Nanobody design against a KTSC domain-containing protein

The target is a small KTSC domain-containing protein from Acidobacteriota. The site spans a helical turn, a strand edge and nearby loops, where hydrophobic side chains lie among charged ones.

Target sequence: MPSTVIAAMHYDAASHVLTIVYRGKRGVYHYFEVPPEEYAAFRAATSKGTYLNEIFKPKGYLFERQKASASG

Starting nanobody: QVQLQESGGGLVQAGDSLRLSCAASGRTSSIIVMGWFRQAPGKEREFVAASGRGTRYADSVKGRFTISRNNAKNTVYLQMNSLKPEDTAVYYCVATTNIYYDGVNEPEAYDYWGQGTQVTVSS

Predicted starting complex, target first:
């Protein structure tokens, strides 16, 4: 089911990085050291927006916002 | 209400190691991330490393620098190995109580900054 907040998710199991592409102008975020079971629960959530705000974000994973790069 | 004090900087030769320390005091119970930025002369402040739920490193230091944190002492350490002249900079300890709005690599994410400690790496 598409989310009104999340445009795409990608999980790199080798590096444990969850990438979230947000809809609108918010951009691309990389969340680090995310366990595979967290991603599995996130992917399976009925409402990904609710999971994001009520379960995922409070866990406090470190993250970086990907800078908008005209060259990249 | 949070104060940060760096120590351990100095002059070393390329290839040497140094260990920086940063002690936090004051209202430290709300700190969720501690880390390091650096600023070389004439350059912007550059993210080095952060420690919170996990750790992050700038690409330029990954594999050479290790951040660690002693939460009981509210102290963060930066072990710097295989130092290069391009690592020459003032190193700032940083801390924040809120990461939800800015990534750890952004200076604006950090509410508290130490005064800095000079690291000089001669060739």
């Amino acid at each position: 089911m598409p989310s009104t907040v999340i445009a795409a998710m990608h999980y790199d199991a080798a590096s444990h990085v969850l990438t979230i592409v947000y809809r609108g102008k918010r951009g691309v975020y990389h969340y680090f050291e995310v366990p595979p079971e967290e991603y599995a629960a996130f992917r399976a959530a009925t409402s990904k927006g609710t999971y994001l705000n009520e379960i995922f974000k409070p866990k406090g994973y470190l993250f970086e916002r990907q800078k908008a790069s005209a060259s990249g | 209400q949070v104060q940060l004090q760096e120590s351990g900087g100095g002059l070393v030769q390329a290839g040497d190691s140094l260990r920086l320390s940063c002690a936090a005091s004051g209202r430290t119970s709300s700190i969720i991330v501690m880390g390091w930025f650096r600023q070389a002369p004439g350059k912007e402040r550059e993210f080095v490393a952060a420690s919170g739920r996990g750790t992050r490193y700038a690409d330029s230091v990954k594999g050479r620098f290790t951040i660690s944190r002693n939460n009981a002492k509210n102290t963060v350490y930066l072990q710097m190995n295989s130092l290069k002249p391009e690592d020459t900079a003032v190193y700032y300890c940083v801390a924040t109580t809120n990461i939800y709005y800015d990534g750890v690599n952004e200076p604006e994410a950090y509410d508290y900054w130490g005064q800095g400690t000079q690291v000089t790496v001669s060739s």

Numbering is sequential along each chain, not by an antibody scheme. All structures and binding outcomes here were computed, not measured.

Initially, the nanobody's CDR2 lay against target F32, E33, K59 through L62, and E64, while CDR3 covered target K57 and L62 through E64. Each trial changed the baseline, the best nanobody so far.

Trial 1. With R56→Y in CDR2, predicted affinity fell. The arginine had packed against target F32 and L62 and formed a salt bridge with E64. The variant could not be placed reliably, but tyrosine lacks the charge for that bridge.

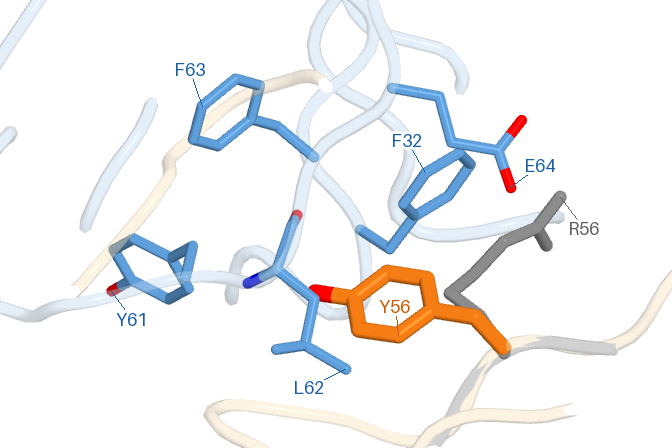
R56→Y overlaid on the earlier pose near target F32, L62 and E64, with the old side chain gray, the new orange and target residues blue. The close-ups each come from a single predicted structure, whose polar contacts are dashed; the discussion ignores those that don't recur across predictions.

Trial 2. For R53→L in CDR2, the computed verdict was unfavorable. R53 had lain along target K59, G60 and Y61, hydrogen bonding to the K59 backbone. No dependable pose emerged; leucine presumably lacked the reach and polar tip.

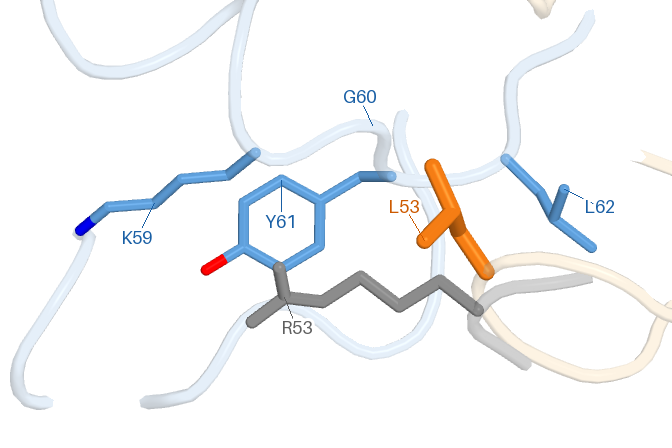
R53→L overlaid on the earlier pose beside target K59, G60 and Y61.

Trial 3. Adding G52→S in CDR2 and D102→S in CDR3 was expected to weaken binding. The original residues had only grazed target L62 and F63, respectively. With the variant's pose uncertain, the contacts offered no explanation.

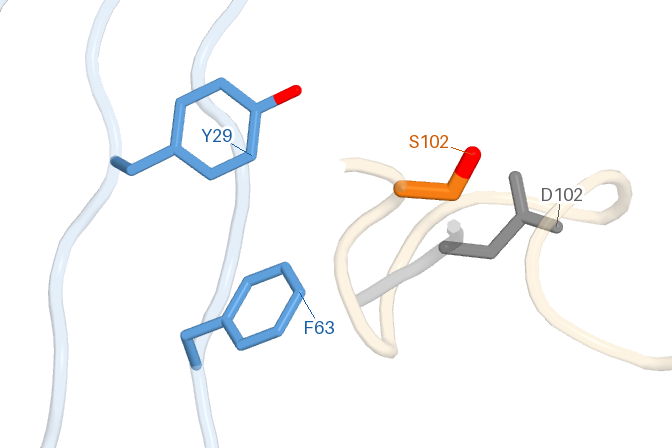
D102→S near target Y29 and F63.

Trial 4. The Y101→T, D102→A variant was predicted to bind more tightly and became the baseline. Both CDR3 positions still brushed target F63, and now R65 too. Nanobody R53 gained a hydrogen bond to target Y61, while I99 lost its packing on target F63. Smaller side chains may have let the loop resettle, though neither change could be credited alone.

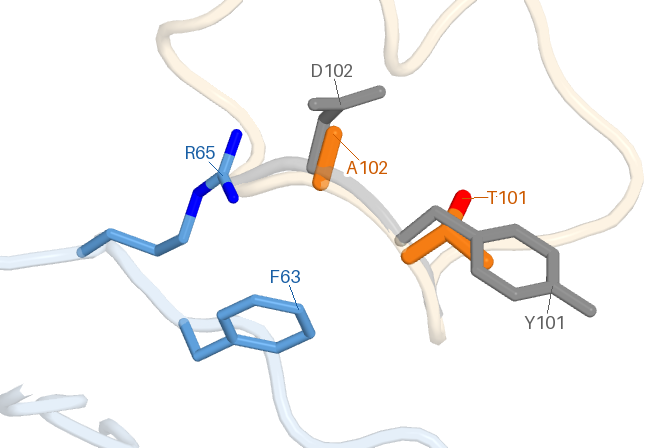
Y101→T and D102→A near target F63 and R65.

Trial 5. Introducing A102→L and E108→D in CDR3 left modelled binding about the same, and the baseline stood. Leucine skimmed target F63 and R65 as alanine had, and neither acid at 108 made lasting contact.

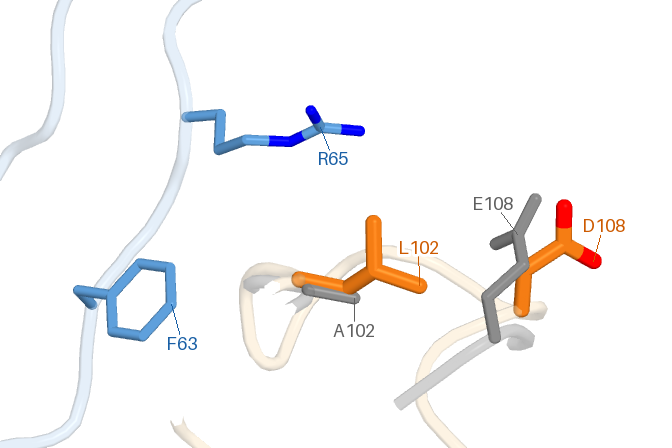
A102→L and E108→D with target F63 and R65.

Trial 6. After G54→S in CDR2, predicted affinity decreased. Glycine had lightly touched target E33 and L62; serine packed against E33. Nanobody I99 and E106 gained packing on target L62 and R65, respectively. However, CDR2 lost its hydrogen bonds from R53 to target Y61 and from T55 to target E33, along with R56's packing on L62. Even a small side chain apparently displaced the loop.

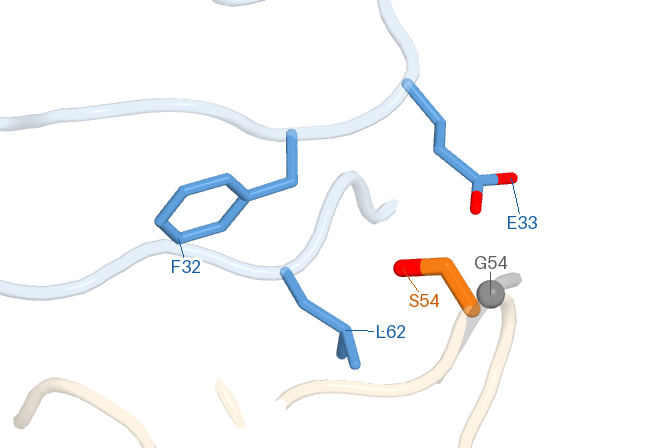
G54→S beside target F32, E33 and L62.

Trial 7. For R56→S, the computed verdict was strongly unfavorable, with no trustworthy pose. Serine offers neither the charge that paired with target E64 nor the length that covered F32 and L62. Tyrosine's bulk may explain its smaller penalty.

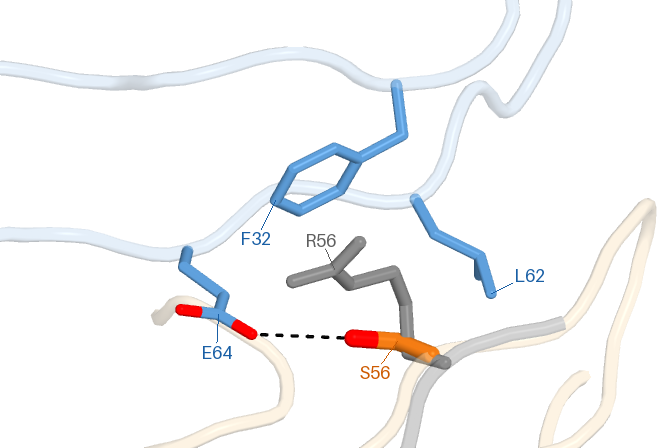
R56→S with target F32, L62 and E64.

Trial 8. Adding I99→Y and E106→Q in CDR3 was expected to loosen binding. Isoleucine had rested on target G60; tyrosine packed on L62 and F63 and hydrogen bonded to the F63 backbone. But glutamine gave up E106's salt bridge to target R65, R53 lost its bond to target Y61, and V104 slipped off target L62. Those losses probably outweighed the gains.

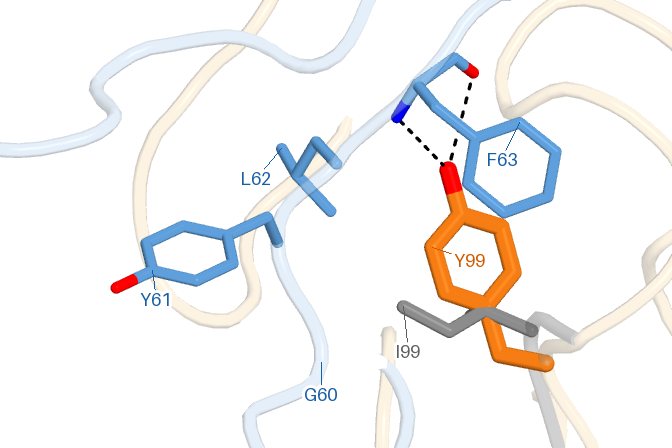
I99→Y beside target G60, L62 and F63.

Trial 9. The I99→F variant was predicted to bind more tightly and became the baseline. Position 99 traded contact with target G60 for packing on L62 and F63, a hydrophobic surface well suited to a phenyl ring. Nanobody V104 lost its packing on L62, but E108 gained a salt bridge to target R65.

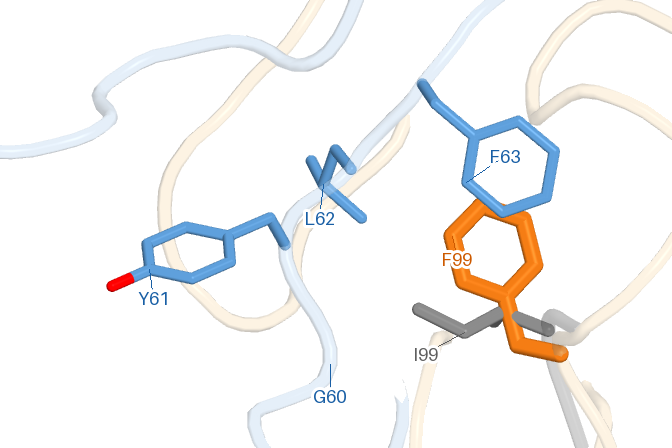
I99→F beside target G60, L62 and F63.

Trial 10. Introducing F99→Y and A102→G lowered modelled binding. The ring left target L62 and F63 for G60, and nanobody T101 lost a backbone hydrogen bond to target Y29. Glycine kept alanine's glancing contacts. Tyrosine had reached L62 and F63 in trial 8, so loop flexibility from the glycine may have mattered alongside the added hydroxyl.

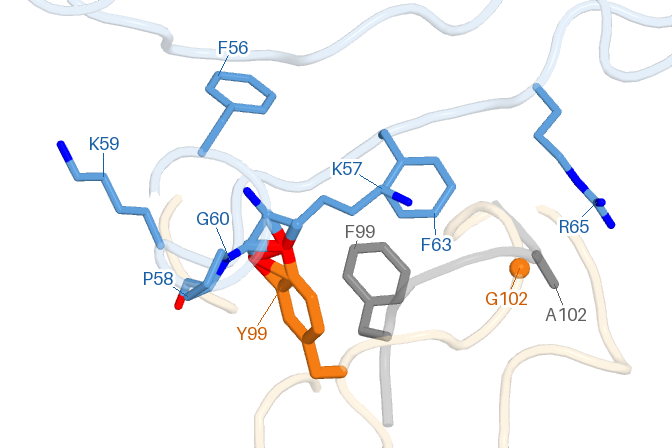
F99→Y and A102→G with target G60, F63 and R65.

Trial 11. With Y100→E and E108→Y in CDR3, predicted affinity dropped sharply. Glutamate kept tyrosine's packing on target K57 and added a salt bridge to it, while T101 gained a backbone hydrogen bond to target R65. Position 108, however, lost its salt bridge to R65 and all steady contact. That was a plausible cost, but the changes were not separated.

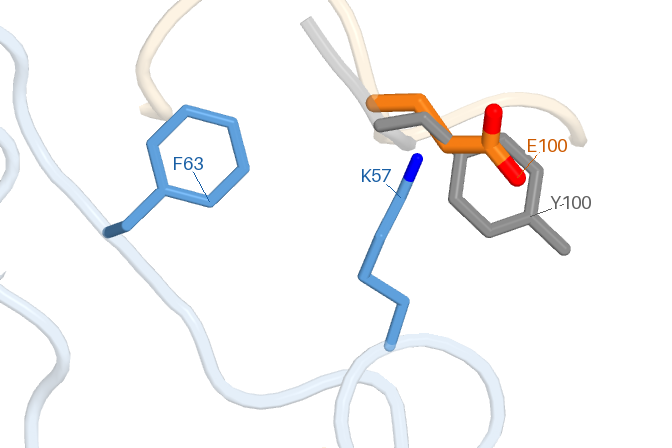
Y100→E near target K57 and F63.

Trial 12. For R56→K with E108→L, the computed verdict was unfavorable. Lysine kept the packing on target F32 but lost L62 and the E64 salt bridge, suggesting that charge alone could not replace arginine. Leucine also forfeited the bridge to target R65, so either change could have contributed.

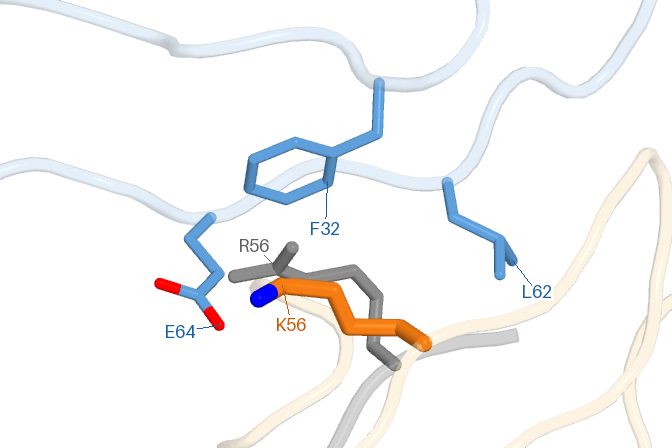
R56→K with target F32, L62 and E64.

Trial 13. Adding A50→P and R53→P in CDR2 was expected to weaken binding greatly, and no reliable pose was found. A50 had only grazed target L62, whereas R53 had engaged K59 and Y61. The prolines removed the arginine side chain and may have distorted the loop.

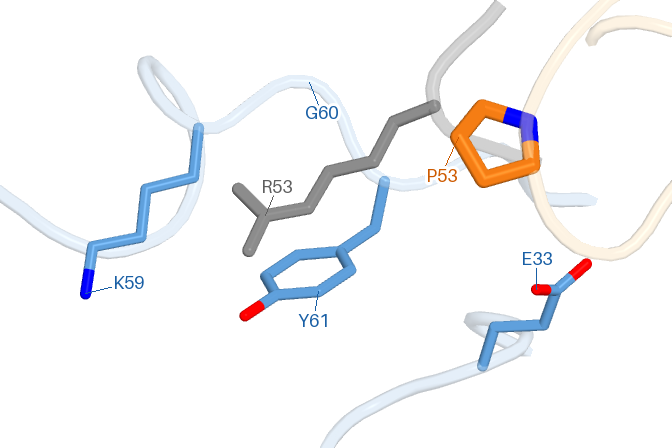
R53→P overlaid on the earlier pose near target K59, G60 and Y61.

Trial 14. The R53→H, A102→D variant was predicted to bind more weakly. Histidine still packed on target Y61 but lost the packing and hydrogen bond to K59, probably for lack of reach. Aspartate formed a salt bridge with target R65 while E108 lost its own, an exchange rather than a gain.

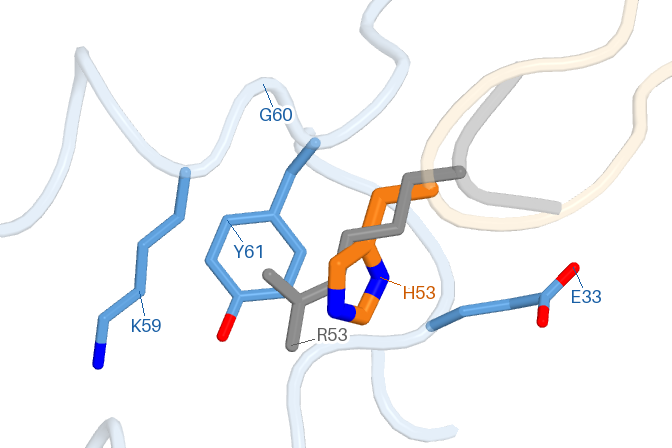
R53→H beside target K59, G60 and Y61.

Trial 15. Introducing E106→K lowered modelled binding substantially. Glutamate had packed against target R65 and paired with its charge. Lysine made no lasting contact, and E108's bridge to R65 vanished too. Repulsion probably pushed this part of CDR3 away.

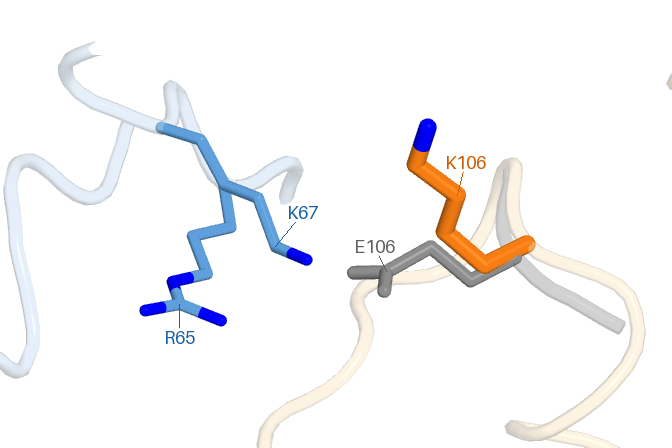
E106→K near target R65 and K67.

Trial 16. With Y100→D and N105→D in CDR3, predicted affinity increased, giving a new baseline. Where tyrosine had packed on target K57, D100 formed salt bridges with K57 and R26, plus a backbone hydrogen bond to R26. D105 kept asparagine's packing on target E64 and bridged to K67. Together, these pairings apparently outweighed the like charges of D105 and E64.

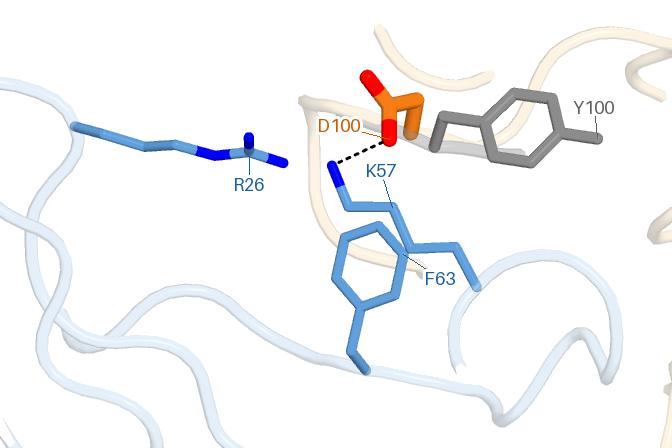
Y100→D with target R26, K57 and F63.

Trial 17. For D105→N with E106→Y, the computed verdict was strongly unfavorable. Asparagine relieved the like-charge contact with target E64 and hydrogen bonded to the R65 backbone, while tyrosine packed on target R65 and K67. Yet the salt bridges to K67 and R65 disappeared, as did D100's backbone bond to target R26. Neutral contacts seemed poor substitutes on this basic patch.

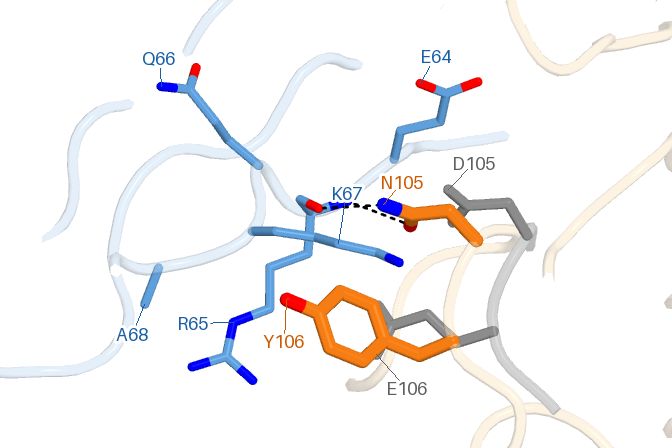
D105→N and E106→Y near target E64, R65 and K67.

Trial 18. Adding G103→H and D105→Y in CDR3 was expected to make binding much weaker, and the pose became uncertain. Glycine had skimmed target F63 through R65, where histidine may not have fitted. Tyrosine also removed the charge that had paired with target K67.

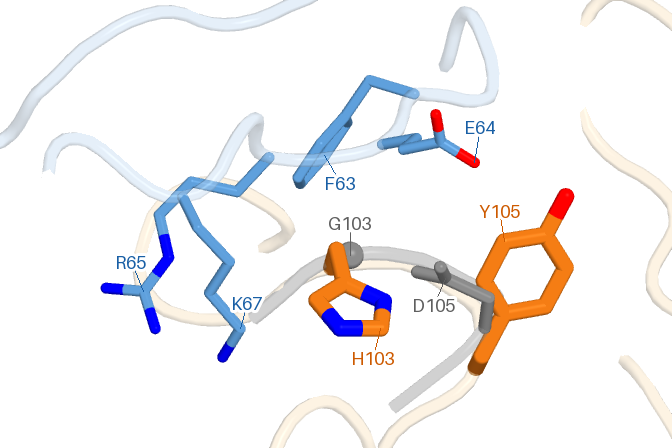
G103→H and D105→Y with target F63, E64, R65 and K67.

The best design came from trial 16 and carried I99→F, Y100→D, Y101→T, D102→A and N105→D. It was predicted to bind far better than the starting nanobody, with a confidently modelled interface.

Final nanobody: QVQLQESGGGLVQAGDSLRLSCAASGRTSSIIVMGWFRQAPGKEREFVAASGRGTRYADSVKGRFTISRNNAKNTVYLQMNSLKPEDTAVYYCVATTNFDTAGVDEPEAYDYWGQGTQVTVSS

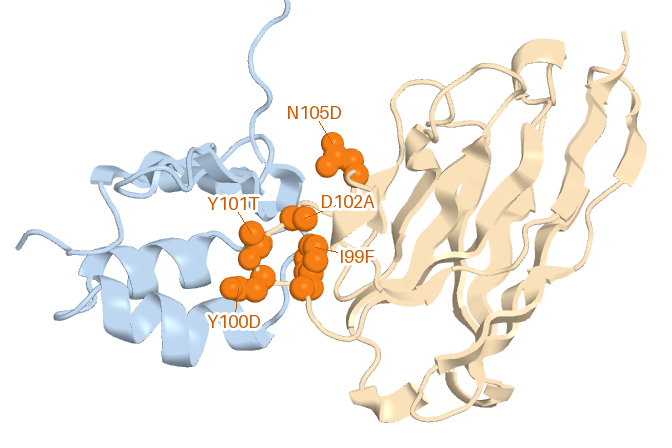
The final complex, with the target pale blue, the nanobody pale orange and changed side chains as orange spheres.

For this target, the predictions favored long, basic side chains in CDR2: R53 along target K59 through Y61, and R56 across target F32 and L62 to E64. In CDR3 they favored phenylalanine at 99 on target L62 and F63, surrounded by acids: D100 toward target R26 and K57, D105 toward K67, and E106 and E108 toward R65. Backbone hydrogen bonds from nanobody T55, T101 and V104 to target E33, Y29 and F63, respectively, secured the loops, and nanobody V33 also packed on target L62.

They disfavored replacing either arginine, adding a side chain at G54 and, especially, placing a positive charge at 106. Neutralizing the acids facing R65, adding bulk at 103 and 105, and putting prolines in CDR2 also looked costly, though these were tested only in combinations.